The target is 4a-hydroxytetrahydrobiopterin dehydratase from Bathycoccaceae.

Target sequence: MDEKSSCEGACSRDTPRLSESSIEEGLRQRPLWRRTADGRAISRAFTSKNWSAAMEFLNAVSVVAEREGHHPDVAIKNYRDVEVVIATHAIGGLSRFDFILAAKIDAECAATYSPKWARENGLA

Starting binder sequence: GGGHEEHSETERALKAMIRILKLMINRLFAMYLLARAALREAEESGEEESESGFSAEELRAMMAFIREMMSRLQQILRRVEEELEKEAAQ

In silico complex, binder last:
Amino acid sequence: MDEKSSCEGACSRDTPRLSESSIEEGLRQRPLWRRTADGRAISRAFTSKNWSAAMEFLNAVSVVAEREGHHPDVAIKNYRDVEVVIATHAIGGLSRFDFILAAKIDAECAATYSPKWARENGLA
Amino acid sequence: GGGHEEHSETERALKAMIRILKLMINRLFAMYLLARAALREAEESGEEESESGFSAEELRAMMAFIREMMSRLQQILRRVEEELEKEAAQ
């Protein structure tokens, strides 16, 4: 009964579902990310400086996602509130690929935060 | 001629520097958040140390140091952004 499912790429069958302890460790290492309320995804959210900054960040995310073959859900709401949500849909939860993508987004995609958000979050 | 191509290369170099500086600041911000979470954990448990082994005093010092480093990188970033603005105005 082998199902031909994959996580957002070619190899989801080879990527087991992460244990709760692995998920906790992955989030501990990545403080910009939080688990969603249903526990099946991780998300990063912030208020960017303006629309242009939000789009620049998400365009950078698009380059990383395409290179990695793993695509998050992304949104801009209220013209500059950015959200990125990562999950492995083929398994209905979280895999190691989700945390790899999160780490690469943090390492490669520069955000320009609103001054208010920066102050409220300890950046300024 | 050659001036146009140098201008474009200078602009690309300045944009790359800006990107790198923003990523460095973002990394320091993540470190700040880790230290803050550890401090919060120590204060809520009533213990003198977090599970990481750092005292509340050490964590506050780390947070202050990281914030100072972010401030210095932000100053450099502003200077590079000013240079890009001058270059783009030509």
């Amino acid at each position: 009964m082998d199902e031909k499912s994959s996580c957002e790429g070619a190899c989801s069958r080879d990527t087991p579902r992460l244990s709760e302890s692995s998920i906790e460790e992955g989030l501990r290492q990545r403080p910009l990310w939080r688990r969603t309320a249903d526990g099946r995804a991780i998300s990063r959210a912030f208020t960017s400086k303006n629309w242009s900054a939000a789009m620049e960040f998400l365009n950078a995310v698009s380059v990383v996602a395409e290179r990695e073959g793993h695509h998050p859900d992304v949104a801009i709401k209220n013209y500059r509130d950015v959200e990125v949500v990562i999950a492995t849909h083929a398994i209905g939860g979280l895999s190691r690929f989700d945390f790899i993508l999160a780490a690469k987004i943090d390492a490669e995609c520069a955000a320009t935060y609103s001054p208010k958000w920066a102050r409220e979050n300890g950046l300024a | 001629g050659g001036g146009h191509e140098e201008h474009s290369e200078t602009e690309r170099a300045l944009k790359a520097m800006i990107r790198i500086l923003k990523l460095m600041i973002n990394r320091l911000f993540a470190m700040y958040l880790l230290a803050r979470a550890a401090l919060r954990e120590a204060e809520e448990s009533g213990e003198e140390e977090s599970e990481s082994g750092f005292s509340a005093e050490e964590l506050r010092a780390m947070m202050a140091f990281i914030r100072e480093m972010m401030s210095r990188l932000q100053q450099i970033l502003r200077r590079v952004e000013e240079e890009l603005e001058k270059e783009a105005a030509q």

All structures here are computed, and so is every judgment that a mutation raises, lowers or preserves binding; nothing is measured.

The first candidate, F29A+Q74F, is predicted to weaken binding greatly. In the starting design, F29 on the binder's first helix rests against target L32, W117, N121 and L123, while Q74 on the second helix only grazes target L123. The mutant has no reliable placement on the target. Removing so well-surrounded a ring is a plausible cause, but the two mutations cannot be separated here.

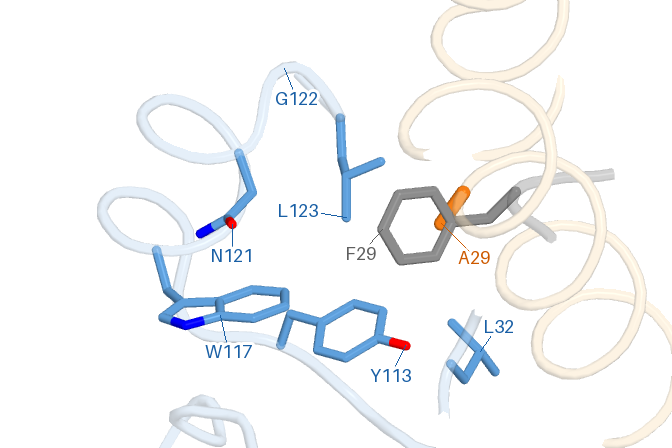
F29A near target L32, W117, N121 and L123, with the old side chain in gray, the new one in orange and target residues in blue. Here and below, any dashes link polar atoms that lie close in one sampled model; only those that persist from model to model count as bonds in the text.

With A30G+L33R, computed binding drops sharply. Both original side chains lie against target P31, and no dependable complex emerges once they are replaced. Glycine can loosen a helix, and arginine brings charge to a nonpolar contact, so either could be responsible.

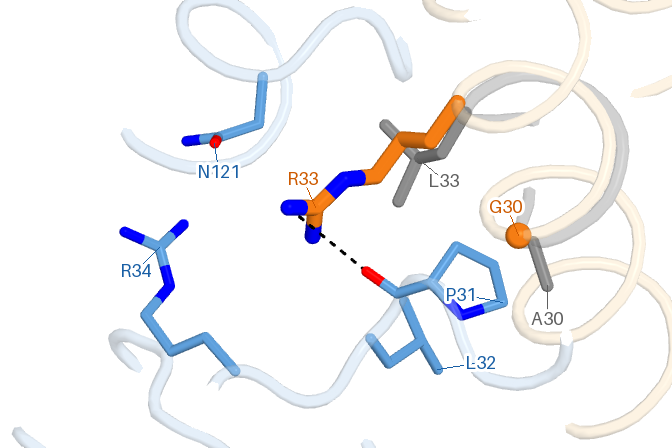
A30G+L33R near target P31 and L32.

L23F is expected to reduce affinity severely. Binder L23 nestles against target E108, C109 and A110, where a helix runs into a loop. Phenylalanine is also hydrophobic, yet the model cannot settle on a binding position, which suggests that the site selects for shape as well as nonpolar character.

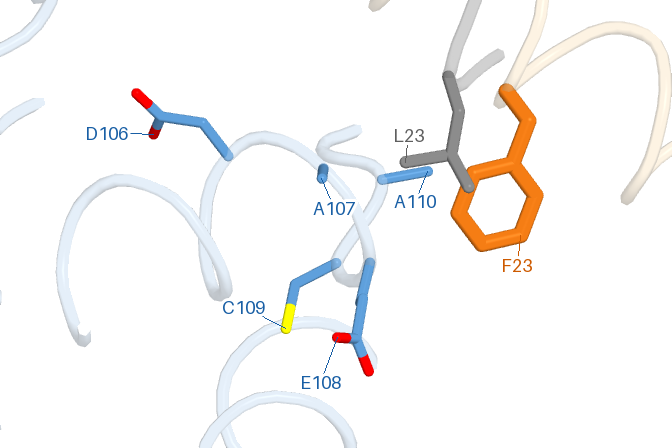
L23F beside target E108, C109 and A110.

L23D+R27G is predicted to destabilize the complex substantially. The binder gives up its L23 packing and a faint contact between its R27 and target A107, and its position becomes uncertain. An aspartate near target E108 may be repelled, and glycine may compound the damage by weakening the helix.

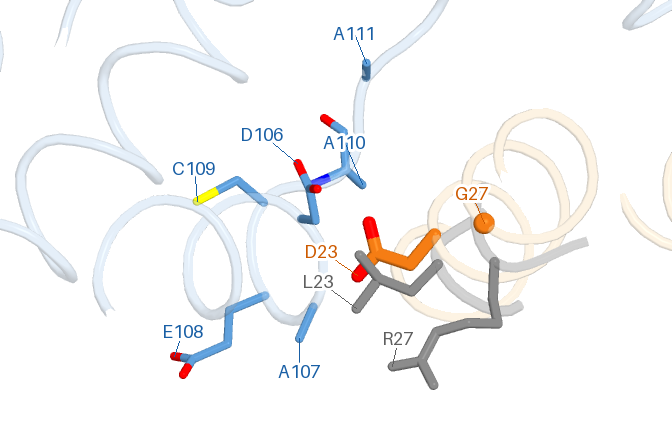
L23D+R27G overlaid on the earlier design's pose, near target A107, E108, C109 and A110.

A30F+Y32W leaves computed binding about the same. Binder residue 30 trades target P31 for L32 and D106, and the tryptophan lies against target G122 as the tyrosine did. Binder L33 and L34 pick up target L32 and Q29, respectively. Binder K22 gains a salt bridge to target E56 but leaves A110, and binder R19 loses its hydrogen bond to the backbone of target E108. The larger rings are accommodated, with gains and losses apparently balancing, and the starting sequence remains the working design.

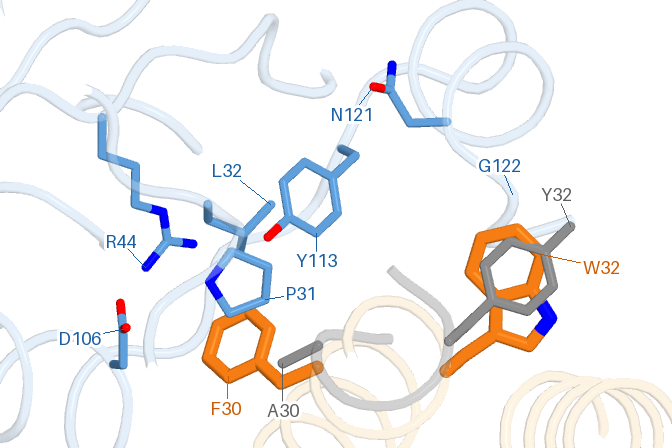
A30F+Y32W near target P31, L32, D106 and G122.

Computed binding falls steeply with N26L. Binder N26 hydrogen-bonds to target Y113 and to the backbone of target D106. Leucine is similar in size but can form neither bond, and the mutant finds no convincing pose. These target groups appear to need a polar partner.

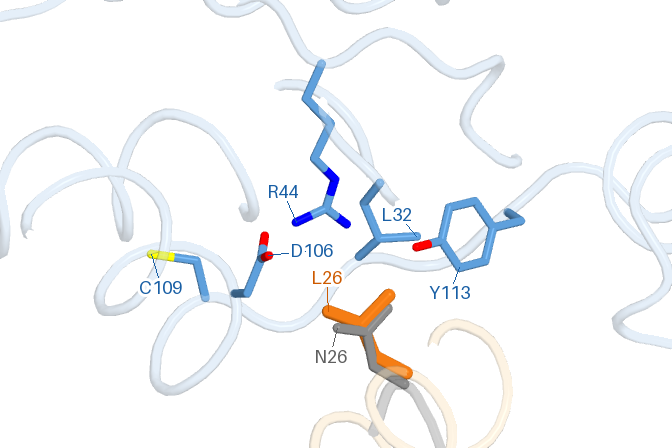
N26L superimposed on the earlier design's pose, among target R44, D106 and Y113.

L33M is predicted to weaken binding. Methionine keeps the leucine's contact with target P31. Elsewhere, binder N26 gains a hydrogen bond to the backbone of target A111 and binder A30 reaches target L32, while binder R67 loses its bond to the backbone of target A124. These shifts do not clearly explain the result, though the more flexible methionine may fit less firmly.

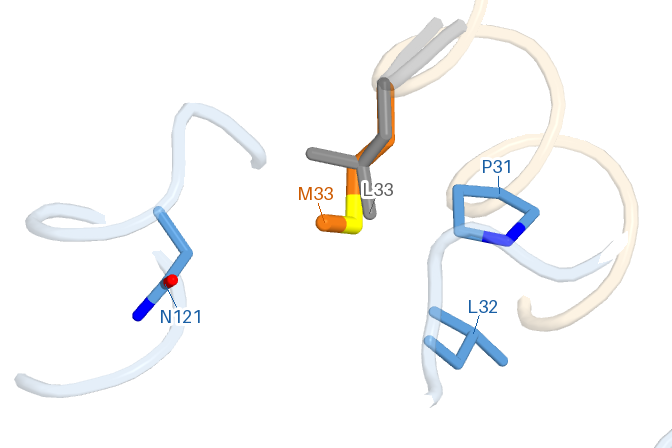
L33M next to target P31 and L32.

L23A is expected to bring a large loss of affinity. A methyl group probably cannot fill the space that leucine occupies against target E108, C109 and A110, and no trustworthy pose remains. Since phenylalanine also fares poorly, this binder position seems to need a nonpolar side chain of intermediate size.

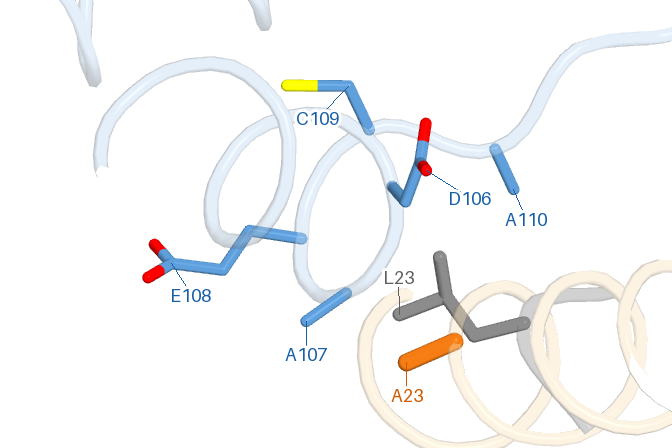
L23A beside target E108, C109 and A110.

N26Q is predicted to strengthen binding. Glutamine keeps the asparagine's hydrogen bonds to target Y113 and the D106 backbone, adds bonds to target R44 and the C109 backbone, and packs against target L32. Its extra methylene presumably carries the same amide within reach of more partners. On the binder's second helix, Q74 now bonds to the backbone of target L123, while M70 loses its contact with that residue. This candidate becomes the working design.

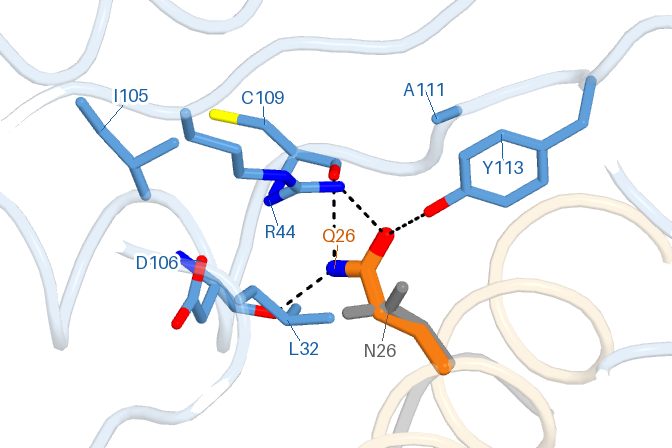
N26Q among target L32, R44, D106, C109 and Y113.

Against this new reference, computed binding goes down with F29L+A30N. Leucine at binder position 29 retains target W117 and L123 but gives up L32 and N121. The asparagine touches target L32, whereas the alanine touched P31. Binder Q26 also loses its packing on target L32, and binder L34 gains target Q29. The smaller footprint at position 29 may explain the decline, although the asparagine could contribute.

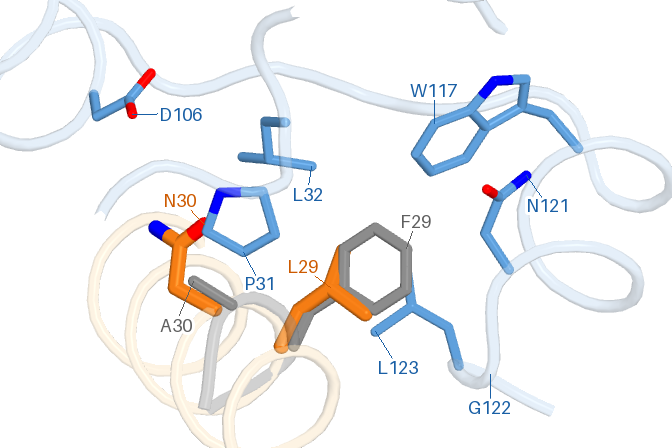
F29L+A30N near target P31, L32, W117, N121 and L123.

R19F+L23R is predicted to destabilize the complex markedly. At binder position 19, a hydrogen bond to the backbone of target E108 gives way to packing on that residue. At position 23, arginine bonds to the backbone of target A107 but abandons the leucine's fit against E108, C109 and A110. Binder M70 regains target L123. The new contacts seem a poor exchange, consistent with the other replacements of L23, though neither mutation is isolated.

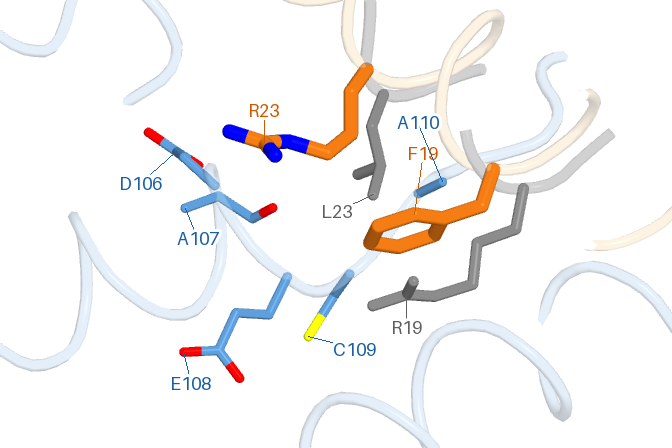
R19F+L23R near target A107, E108, C109 and A110.

Q74F on its own is expected to reduce affinity considerably. The binder's glutamine hydrogen-bonds to the backbone of target L123, whereas phenylalanine merely brushes that residue. A bulky nonpolar ring appears ill suited to a place beside the polar backbone of the target's terminal loop.

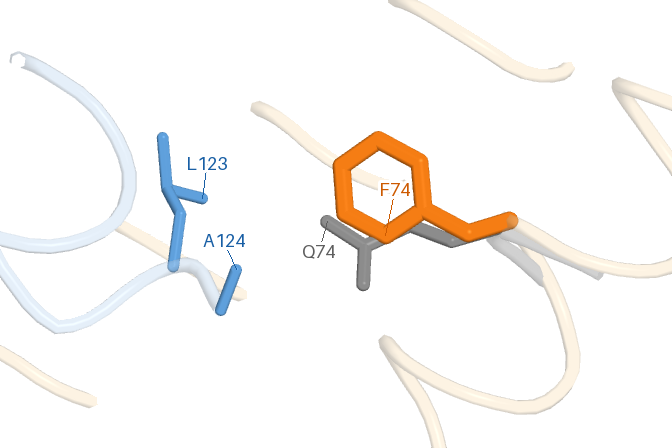
Q74F beside target L123 and A124.

E68A is predicted to leave the complex about as stable as before, and it is not carried forward. Neither side chain at this second-helix position makes lasting contact with the target. Binder M70 recovers target L123 while binder Q74 loses its bond there. That bond thus seems dispensable, so the cost of Q74F may owe more to the ring itself.

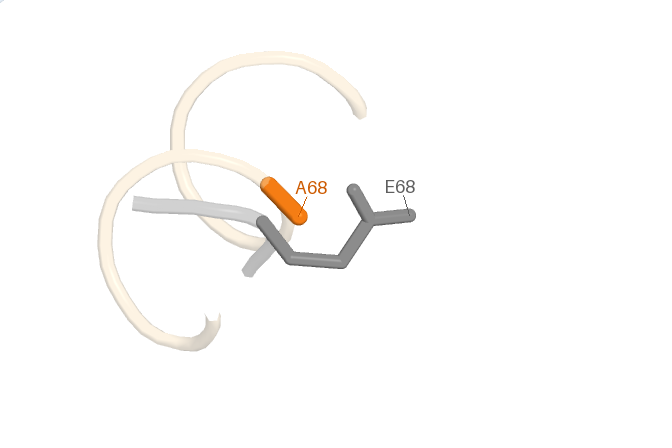
E68A, with no target residue close enough to be drawn.

With R19E+I25V, computed binding goes down a long way. Binder R19 bonds to the backbone of target E108, and binder I25 only skims target L123; the mutant cannot be placed with confidence. Glutamate cannot donate that bond and brings negative charge toward an acidic residue, which is a likely explanation, although the valine's share is unknown.

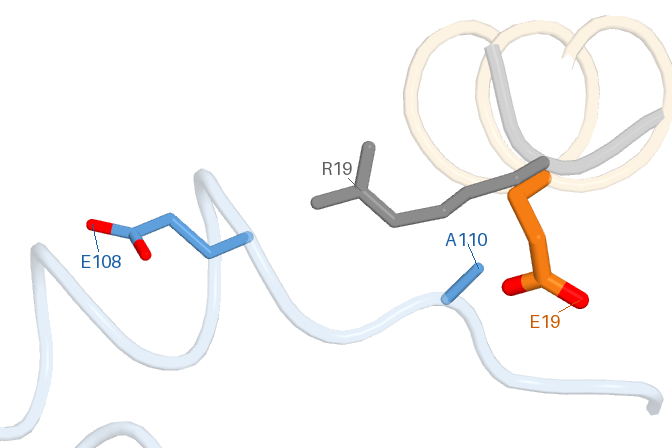
R19E laid over the earlier design's pose, near target E108 and A110.

Q26R+Y32L is predicted to weaken binding drastically, and it yields no well-defined complex. Binder Y32 has only a marginal contact with target G122 in the working design, whereas Q26 anchors a hydrogen-bond network. Arginine is longer, lacks the amide's accepting oxygen and would put positive charge near target R44, making it the likelier, though unconfirmed, cause.

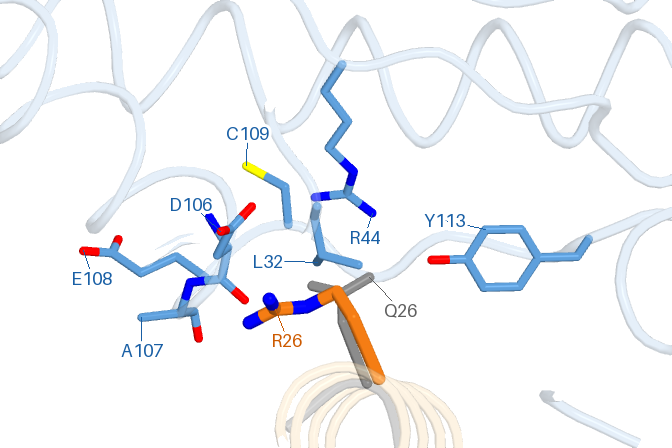
Q26R placed on the earlier design's pose, among target L32, R44, D106, C109 and Y113.

F29A alone is expected to cut affinity heavily. Alanine keeps only target L123, losing L32, W117 and N121. Binder Q26 parts from target L32 and Y113, and binder Q74 loses its backbone bond. New contacts, from binder L33 and M70 to target L123 and from Q26 to the backbone of target A111, do not compensate. The ring seems both to fill a hydrophobic patch and to hold neighboring interactions in place.

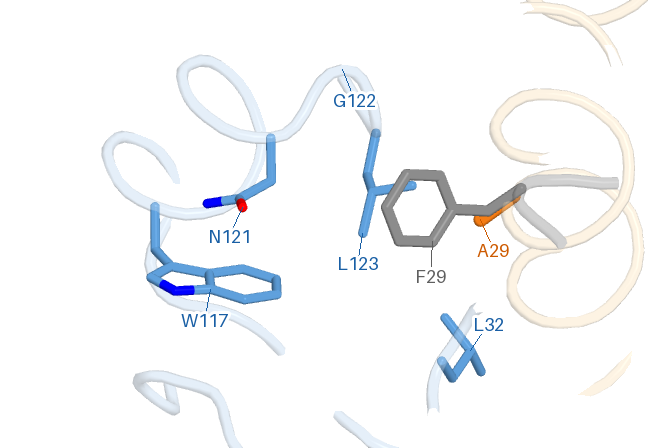
F29A near target L32, W117, N121 and L123.

H7Q+L34G is predicted to stabilize the complex. Binder residue 7 lies in a loop and has no persistent target contact before or after. Glycine at position 34 hardly reaches target P31, against which the leucine packed, and binder A30 shifts from target P31 to L32. Removing bulk may let the helix settle differently, but the contacts do not establish why this helps or which mutation matters. Both are carried into the working design.

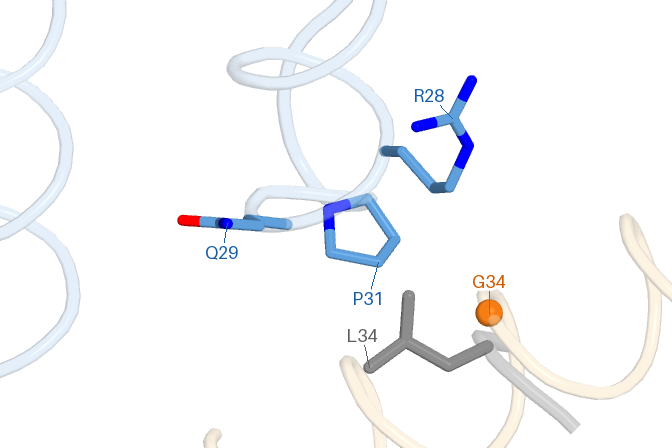
L34G near target R28, Q29 and P31.

A30F+L33S sends computed binding far down. In the working design, binder A30 meets target L32 and binder L33 covers target P31; the mutant's placement is unresolved. Because A30F is tolerated alongside Y32W, suspicion falls on the small, polar serine, although the surrounding sequence has changed since that comparison.

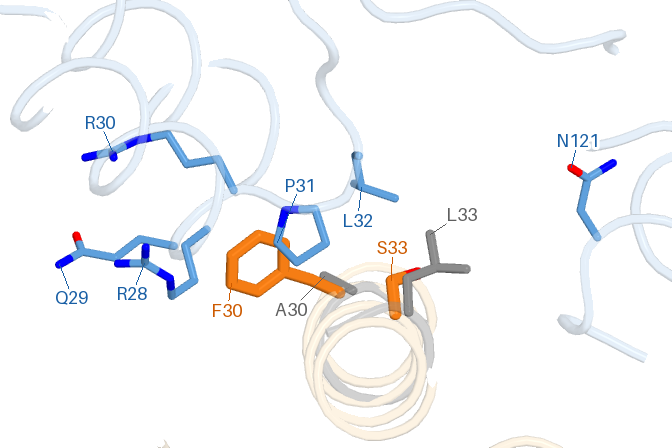
A30F+L33S overlaid on the earlier design's pose, near target P31 and L32.

F29A, applied to the current working design, is again predicted to weaken binding greatly. Its contacts shrink to target L123 alone. Binder L33 also comes to touch L123, but the hydrogen bonds from binder Q26 to target Y113 and from binder Q74 to the L123 backbone disappear. Dependence on the ring evidently persists in this background.

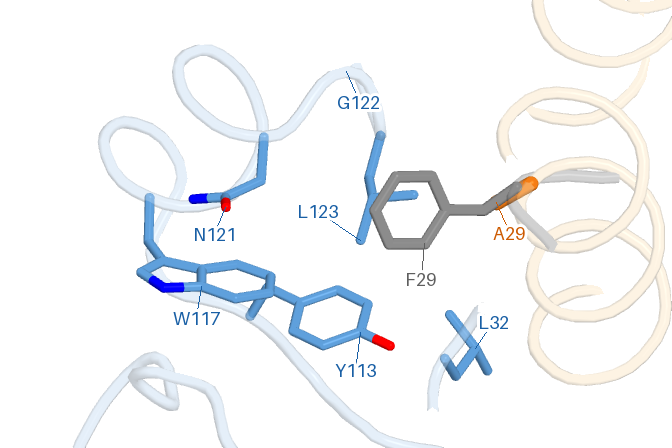
F29A near target L32, Y113, W117, N121 and L123.

The best design overall carries H7Q+N26Q+L34G. It is predicted to bind far more strongly than the starting design, with a confidently modelled interface.

Final binder sequence: GGGHEEQSETERALKAMIRILKLMIQRLFAMYLGARAALREAEESGEEESESGFSAEELRAMMAFIREMMSRLQQILRRVEEELEKEAAQ

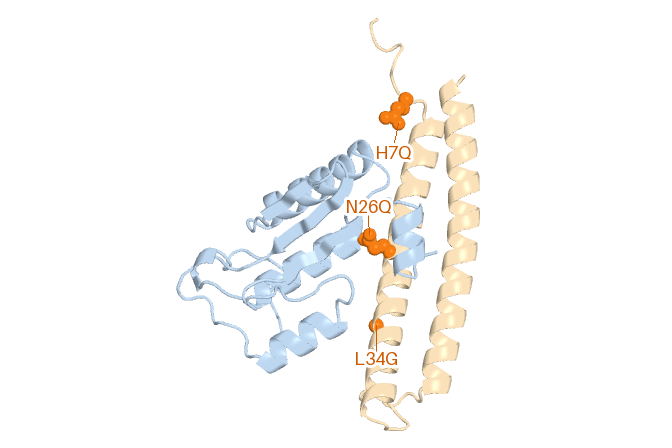
The whole final complex, with the target in pale blue, the binder in pale orange and the side chains that differ from the start as orange spheres.

For this target, the predictions favor a helix presenting three main side chains at binder positions 23, 26 and 29. Leucine at 23 fits target E108, C109 and A110; smaller, aromatic and charged replacements all appear in much poorer candidates. Glutamine at 26 links target R44, Y113 and the backbone of D106 and C109, outperforming asparagine, while leucine and probably arginine are best avoided. Phenylalanine at 29 spans target L32, W117, N121 and L123, and shrinking it is disfavored.

Around this core, the predictions favor leucine at binder position 33 against target P31, and they support keeping R19 near target E108, with K22 alongside target A110 and T112. On the second helix, R67, M70 and Q74 hold the target's terminal residues G122 to A124, and phenylalanine at 74 is disfavored. Binder positions 30 and 32 can accept larger rings together, position 68 tolerates alanine, and glycine at 34 is favored in combination with glutamine at 7.